# Side chains at a nanobody interface with a DUF3303 protein

The target is a DUF3303 domain-containing protein from Methylocystis: MSIFVTCSSAYSPEEARQKIAQADDRYHDILKHFWISEVGEPLPHERERAAEYGVTANSGFLVQWNKEGGAEYIPAIPRIIYEVFGRDNVLVFDLDYELIPPS

The starting binder is a nanobody (VHH): QLQLQESGPGLVKPSETLSLTCTVSGGSVTDENYLWSWIRQPPGKGLEWIGHIYGGIYAYYNPSLKNRVTISVDTSKNQFSLKLSSVTAADTAVYYCARYDMRRYEYYSRGQGTLVTVSS

The two are predicted to dock like this:
């Protein structure tokens, strides 16, 4: 169980922000228990990691449990991200930076 | 006020282990809002991420260095450390410890840096 995930997205930063807003609107009862970072440019090592899985990373962000209830929703976070972004357009990594595959 | 200060030997012989410590004041090395990170800049080149540690226990390393790197925390001294084994001249660089802000998805602060030269 990973208390935060790192997401590498093929979308531009602005498109990724739009996808995050869609996720938050659709899954607010779950996502209110999490901090979603600002969207930023991928670091070189994040680009390289994503390329190993066939994704050209153009944006990145983190989703972190805020420790204020809702721990049962932690496993749902990767599924929500893959659903909203599309399984071919995003990679979700656990806190050990191992891929959490789309279900 | 957050302060990060690198310390350790400035000269390391080839094949030996480079060892650096970052002393943190004005914050906690176990603060789960941050990734406590080592980066370096070889002469005339860009910054290279070495690795980070989260929550004092979960470390992740640059794959190009992974078999040679260890990052660890001493919570009693509020320090985190880098060990890079089997060094060569290619490891000569200015080494920085840094705090990566997980909420902003960016580095906020880094130390002043310390030059480590690998030479016979």
């Amino acid at each position: 169980m990973s208390i935060f995930v790192t997401c590498s997205s093929a979308y531009s930063p602005e498109e990724a922000r739009q996808k995050i807003a869609q996720a938050d609107d659709r899954y607010h009862d779950i996502l209110k228990h999490f901090w979603i970072s600002e969207v930023g440019e991928p670091l070189p090592h994040e680009r390289e990691r994503a390329a190993e899985y066939g994704v050209t990373a153009n944006s990145g962000f983190l989703v972190q449990w805020n420790k204020e209830g809702g721990a049962e929703y932690i496993p749902a976070i990767p599924r929500i991200i893959y659903e909203v972004f599309g399984r071919d357009n995003v990679l979700v990594f656990d806190l050990d930076y191992e891929l959490i595959p789309p279900s | 006020q957050l302060q990060l200060q690198e310390s350790g030997p400035g000269l390391v012989k080839p094949s030996e282990t480079l060892s650096l410590t970052c002393t943190v004041s004005g914050g906690s090395v176990t603060d789960e809002n941050y990734l406590w990170s080592w980066i370096r800049q070889p002469p005339g080149k860009g910054l290279e991420w070495i690795g980070h540690i989260y929550g004092g226990i979960y470390a992740y390393y640059n794959p190009s260095l992974k078999n040679r790197v260890t990052i660890s925390v001493d919570t009693s001294k509020n320090q985190f450390s880098l060990k890079l084994s089997s060094v060569t001249a290619a490891d000569t660089a200015v080494y920085y410890c840094a705090r990566y802000d997980m909420r902003r998805y960016e580095y906020y602060s880094r130390g002043q840096g310390t030059l480590v030269t690998v030479s016979s």

The site includes target strands carrying F4, W35, L62 and Q64, a helical stretch with H45 and E46, and loops that supply E38, L43, K67 and L95 to Y97. It thus mixes hydrophobic surface with polar and charged groups. The nanobody meets it with all three CDR loops and with framework residue W49, which rests on target H45.

Residues are numbered sequentially along each chain, not by an antibody scheme. All structures and effects on binding come from computed predictions and their scoring, not from measurement. Each variant is made from the running best and compared with it, beginning with the starting design.

## 1. E32Y

Q: What happens when E32 in the binder's CDR1 becomes tyrosine?

A: E32Y is far inferior by the score. E32 forms a salt bridge with target K67 and a backbone hydrogen bond to target Q64, whereas the variant cannot be placed reliably on the target. A bulky, neutral ring is probably a poor substitute for a carboxylate beside that lysine.

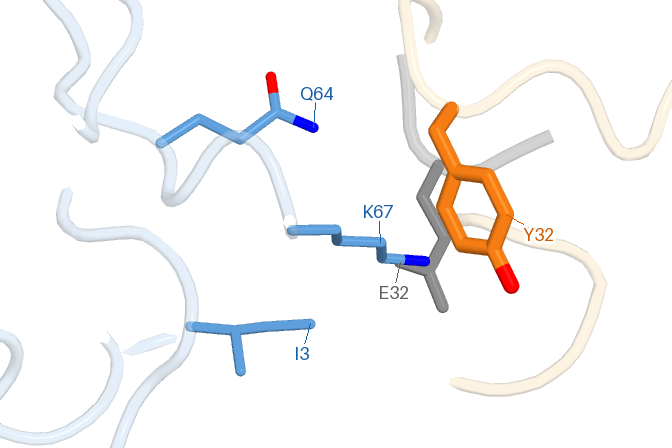
E32Y near target I3, Q64 and K67, with the old side chain in gray, the new one in orange and target residues in blue. The close-ups each come from a single predicted structure, whose polar contacts are dashed; the text goes by what most predictions agree on, which may be fewer bonds.

## 2. Y100S

Q: How does the binder fare with serine replacing Y100 in CDR3?

A: By the score, Y100S is far inferior. Y100 only grazes target L43 and L62, yet the predicted complex becomes uncertain without it. Such light contacts do not explain so large a loss, though the ring may help support the shape of CDR3.

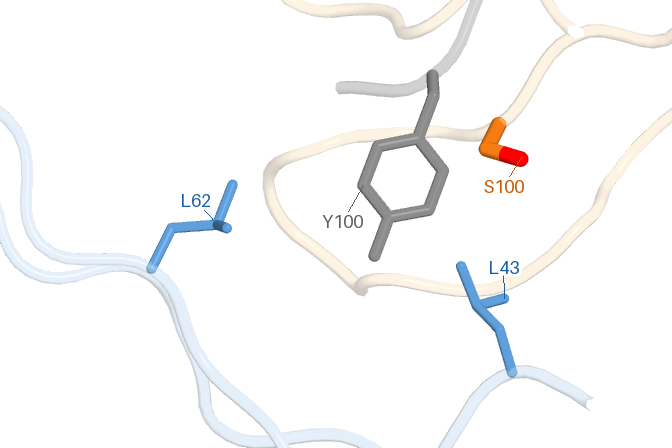
Y100S beside target L43 and L62.

## 3. E32D and R103I

Q: What follows from pairing E32D in CDR1 with R103I in CDR3?

A: The pair scores as far inferior, and no dependable binding arrangement emerges. Aspartate keeps the charge facing target K67 but shortens its reach. Branched isoleucine replaces an arginine that lies against target W35 and shares a backbone-to-backbone hydrogen bond with target E38. Either mutation, or both, could be responsible.

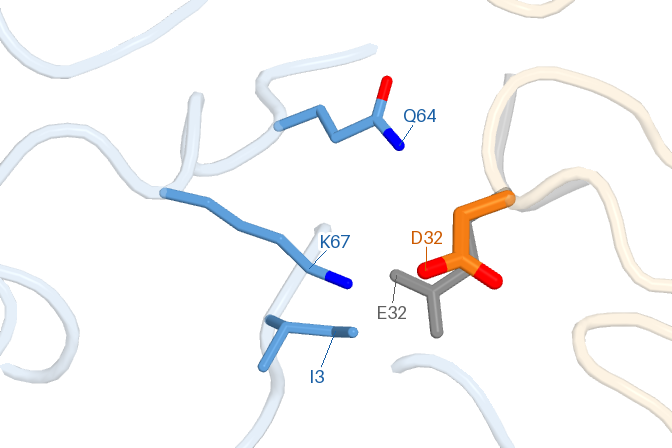
E32D, laid onto the earlier design's pose, near target I3, Q64 and K67.

## 4. M102L and E106S

Q: How do the CDR3 mutations M102L and E106S perform together?

A: This variant is inferior by the score. M102 touches target F4 and L62, while leucine retains only L62, although binder Y100 now settles against target L43. Neither residue at binder position 106 makes a lasting target contact. The missing F4 contact may matter, but the two mutations are not separated here.

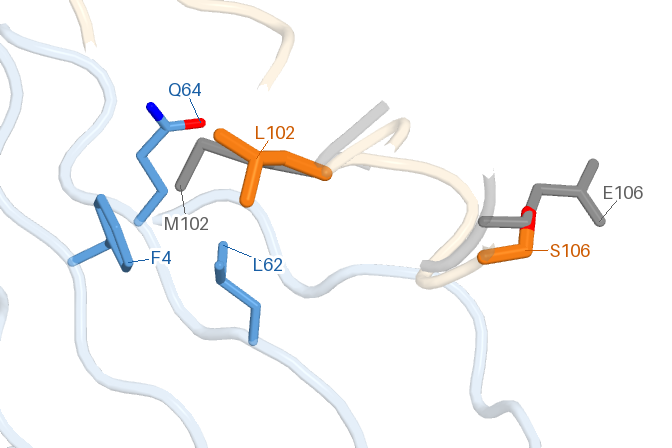
M102L and E106S, shown with target F4, L62 and Q64.

## 5. Y54L

Q: What does leucine do in place of Y54 in CDR2?

A: The score marks Y54L as inferior. Tyrosine lies against target I3 and F4, and leucine against S2 and F4. Elsewhere, binder Y58 picks up target M1, while binder E32 loses its backbone hydrogen bond to target Q64. These shifts suggest that the aromatic ring helps seat the neighbouring loop as well as its own.

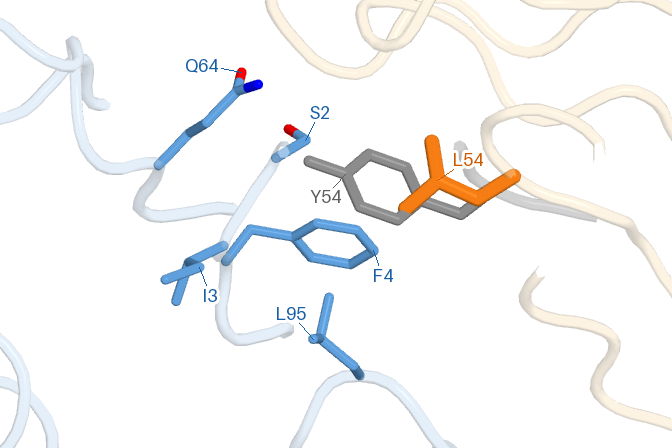
Y54L among target S2, I3, F4, Q64 and L95.

## 6. R103M

Q: What is the effect of methionine at CDR3 position 103?

A: R103M is far inferior to the running best, and its placement is too uncertain to read contacts from. Methionine is long and flexible and could in principle cover target W35 as arginine does. The result hints that the charged guanidinium group matters, perhaps by favouring the tryptophan ring or the acidic surroundings.

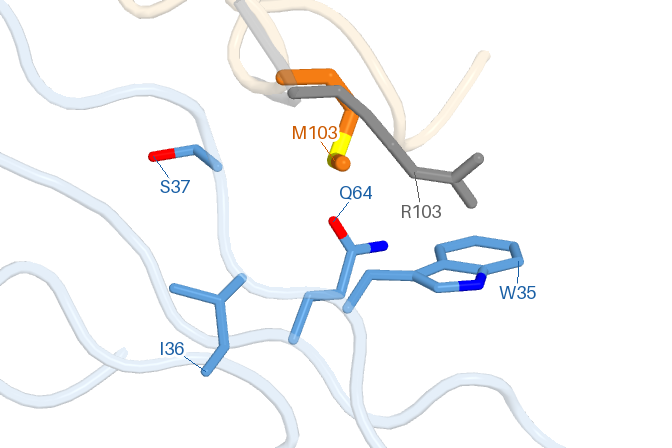
R103M near target W35, I36, S37 and Q64.

## 7. R103Y

Q: How does an aromatic residue, tyrosine, fare at the same position?

A: R103Y also scores as far inferior, with no trustworthy model of the complex. Tyrosine could in principle stack on target W35, and the hydrogen bond to target E38 uses only backbone atoms. The arginine side chain may therefore help hold the loop where that bond can form.

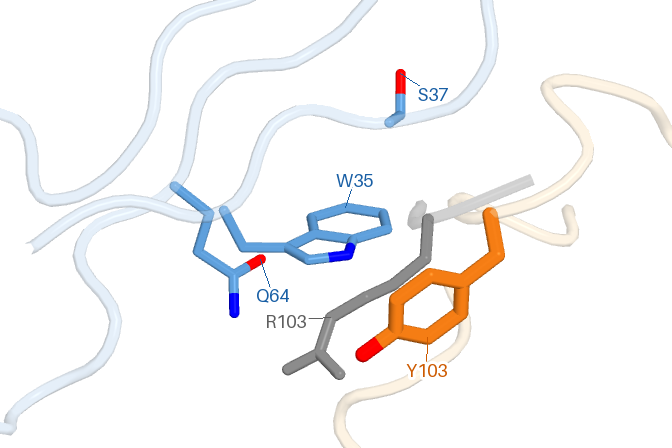
R103Y beside target W35, S37 and Q64.

## 8. Y54M and Y105S

Q: What results from combining Y54M in CDR2 with Y105S in CDR3?

A: The combination is far inferior by the score and has no settled position on the target. Y105 normally lies across target G40, G60, F61 and L62 and hydrogen-bonds to target E46. Serine seems too small to span that surface, but the loss of the binder's Y54 ring may contribute too.

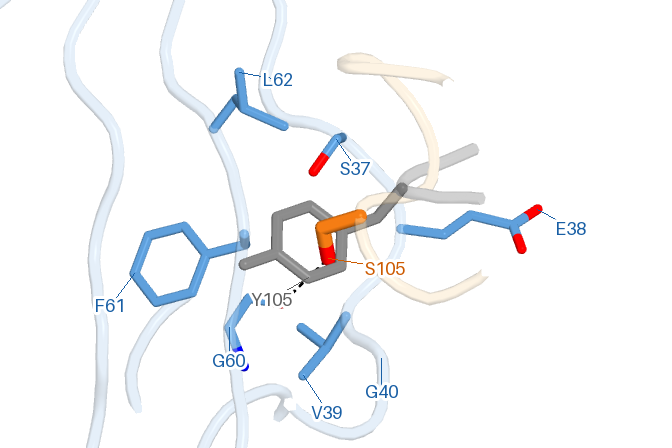
Y105S with target S37 to G40 and G60 to L62.

## 9. Y60L

Q: How does the design respond when Y60 in CDR2 becomes leucine?

A: Y60L is about level by the score and is not carried forward. Tyrosine rests on target Y97, and leucine touches both D96 and Y97. An aliphatic side chain appears to serve this part of the site about as well as a ring.

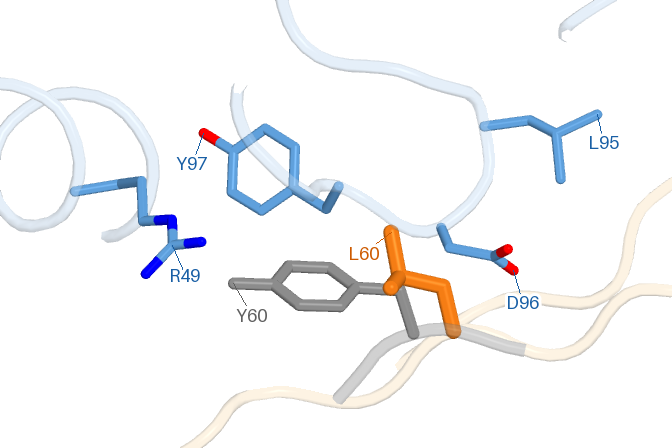
Y60L near target R49, L95, D96 and Y97.

## 10. Y105K

Q: What happens with lysine in place of Y105 in CDR3?

A: Y105K comes out inferior. Lysine keeps contact with target G60, F61 and L62 and trades the hydrogen bond to target E46 for a salt bridge, while binder Y100 gains contact with target L43. Contact with target G40 is lost. The new charge pair apparently cannot make up for the broad, flat ring.

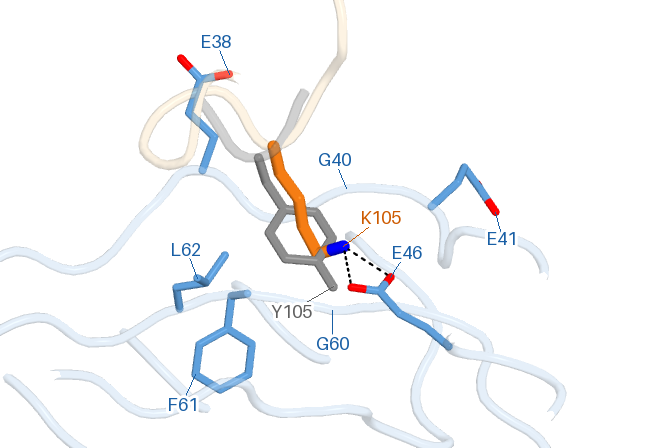
Y105K among target E38, G40, E41, E46 and G60 to L62.

## 11. R104P and Y105R

Q: How do the adjacent CDR3 mutations R104P and Y105R fare?

A: Together they are far inferior by the score, leaving the binding geometry unresolved. R104 only brushes target E38, but proline restricts the backbone right beside the hydrogen bond made by binder R103. Arginine at 105 also removes the ring that covers target G40 and G60 to L62. Both are plausible causes.

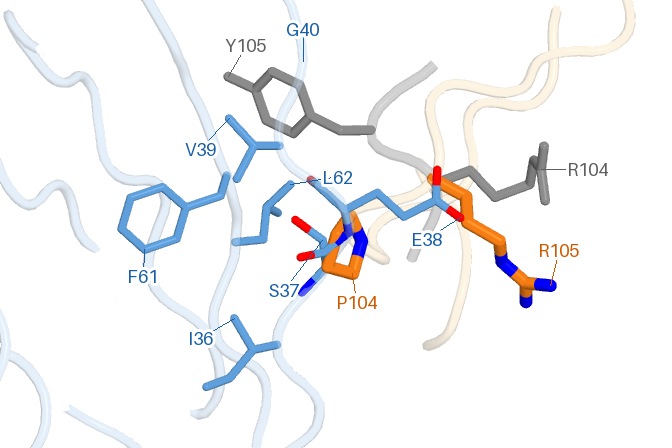
R104P and Y105R, laid onto the earlier design's pose, with target I36 to G40, F61 and L62.

## 12. E32N

Q: What does asparagine do at position 32 in CDR1?

A: By the score, E32N is inferior. The salt bridge to target K67 and the backbone hydrogen bond to target Q64 give way to faint contact with both residues. A shorter, neutral amide seems unable to replace the reach and charge of glutamate.

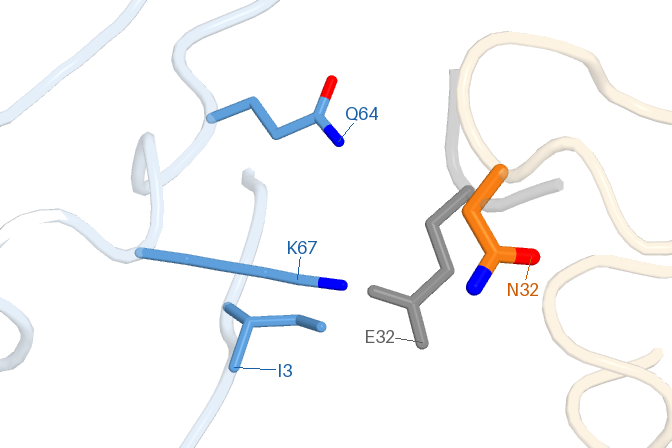
E32N beside target I3, Q64 and K67.

## 13. Y58H

Q: What is the effect of histidine replacing Y58 in CDR2?

A: Y58H is superior by the score and becomes the running best. Histidine preserves the packing against target L95 and adds a hydrogen bond to target D96. Its smaller ring probably puts a nitrogen donor at a suitable distance from that aspartate.

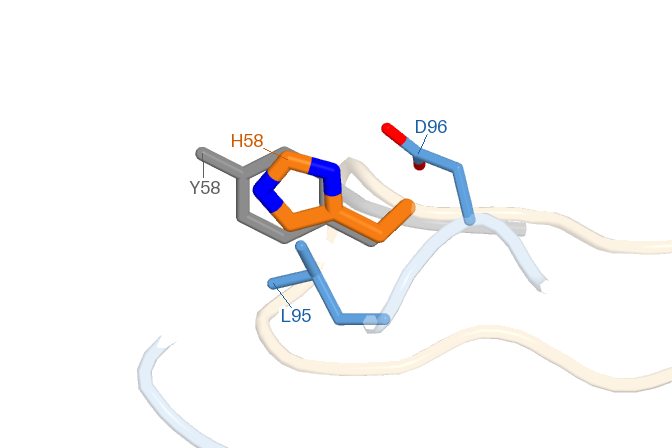
Y58H next to target L95 and D96.

## 14. M102Y and R103Y

Q: With H58 in the binder, what follows from M102Y and R103Y in CDR3?

A: This variant scores as far inferior and yields no reliable complex. It alters both the methionine on target F4 and L62 and the arginine on target W35. R103Y alone is already very costly in the starting design, so little can be concluded about M102Y.

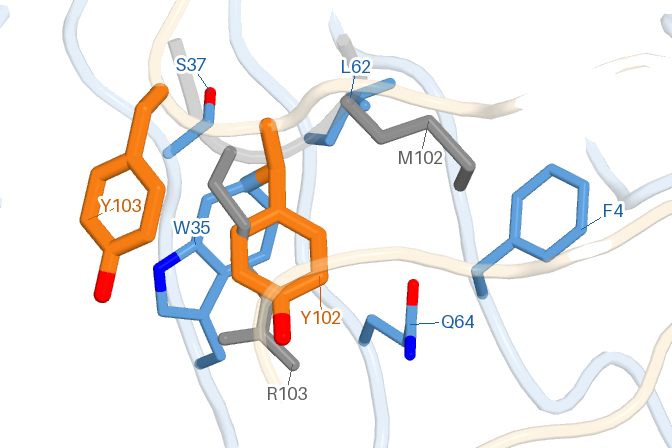
M102Y and R103Y with target F4, W35, S37, L62 and Q64.

## 15. M102L

Q: How does M102L in CDR3 perform as the only mutation to the running best?

A: M102L is far inferior by the score. Leucine touches target F4 and L62 just as methionine does, so the contacts do not explain the drop. Both variants containing M102L lose ground, with or without the F4 contact, which suggests that the flexible, unbranched methionine fits this surface more closely.

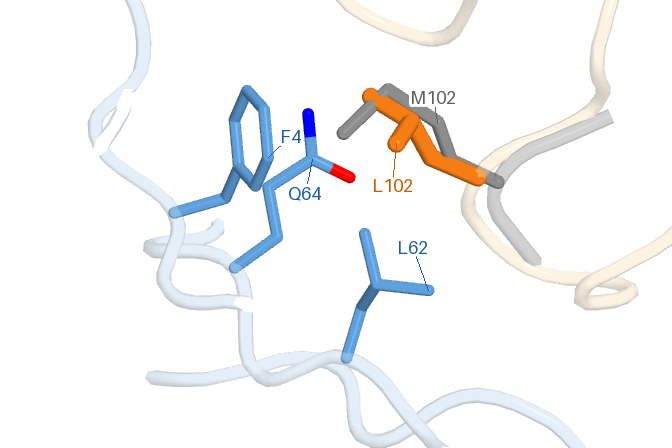
M102L near target F4, L62 and Q64.

## 16. E32Q and Y105Q

Q: What happens when glutamine replaces both E32 in CDR1 and Y105 in CDR3?

A: The score rates the pair far inferior, and the prediction gives no firm placement. E32Q keeps the side chain's length but removes the charge that pairs with target K67. Y105Q removes the ring lying over target G60 to L62. Other single mutations at each position are unfavourable, so both may contribute.

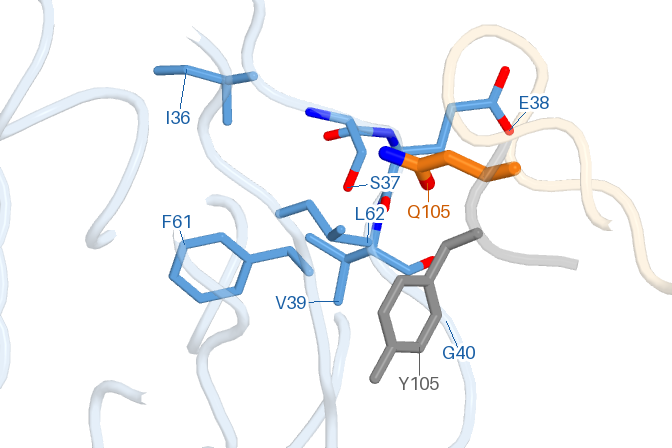
Y105Q, laid onto the earlier design's pose, near target I36 to G40, F61 and L62.

## 17. Y60V and Y100F

Q: What results from pairing Y60V in CDR2 with Y100F in CDR3?

A: This pair is far superior by the score, and both mutations join the running best. Valine sits against target D96, whereas the tyrosine it replaces touches target Y97. Phenylalanine keeps the contact with target L43 that binder Y100 makes in the Y58H design. Shedding a hydroxyl may suit that hydrophobic neighbour, and compact valine may fit the target loop more easily, but neither mutation is tested alone.

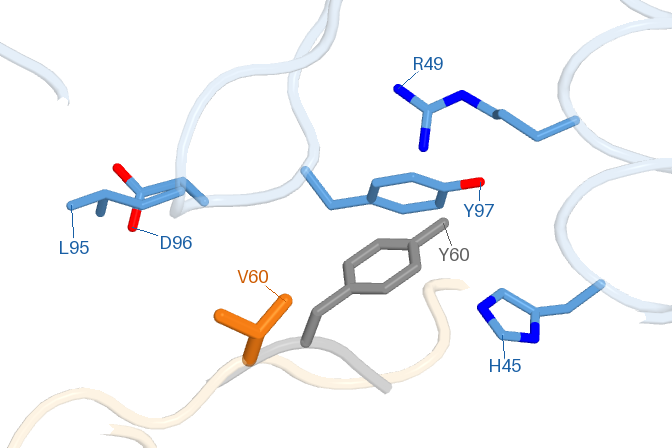
Y60V among target H45, R49, L95, D96 and Y97.

## What the target wants from a binder

The best design overall carries Y58H, Y60V and Y100F, has a confidently predicted interface, and is far superior to the start by the score.

Its sequence is: QLQLQESGPGLVKPSETLSLTCTVSGGSVTDENYLWSWIRQPPGKGLEWIGHIYGGIHAVYNPSLKNRVTISVDTSKNQFSLKLSSVTAADTAVYYCARFDMRRYEYYSRGQGTLVTVSS

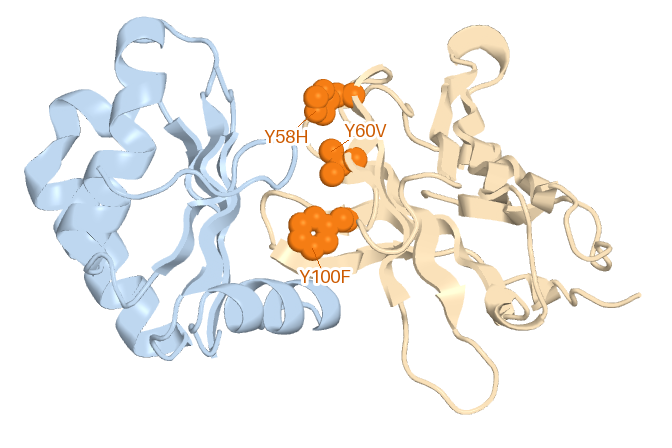
The whole final complex, with the target in pale blue, the binder in pale orange and side chains that differ from the start as orange spheres.

In CDR3, the predictions favour methionine at 102 against target F4 and L62, and arginine at 103 against target W35, with its backbone bonded to target E38. They favour tyrosine at 105, which in the final design covers target T6, G40 and G60 to L62 and hydrogen-bonds to E46. Binder position 100 appears to need a ring, and F100 joins binder Y107 on target L43.

In CDR1, the preferred residue at 32 is glutamate, paired with target K67, while binder L35 adds contact with target F4. In CDR2, the predictions favour tyrosine at 54, which touches target F4 and bonds to Q64, and histidine at 58, which touches target L95 and bonds to D96. Binder position 60 accepts a smaller aliphatic residue, with valine favoured in combination with F100. Framework W49 remains on target H45 and is untested.

Predicted binding suffers in every variant that replaces binder E32, Y54, M102, R103 or Y105, or cuts position 100 down to serine. The substitutions to avoid include mild-looking ones such as M102L, and ones such as Y105K that gain a salt bridge at the expense of a ring.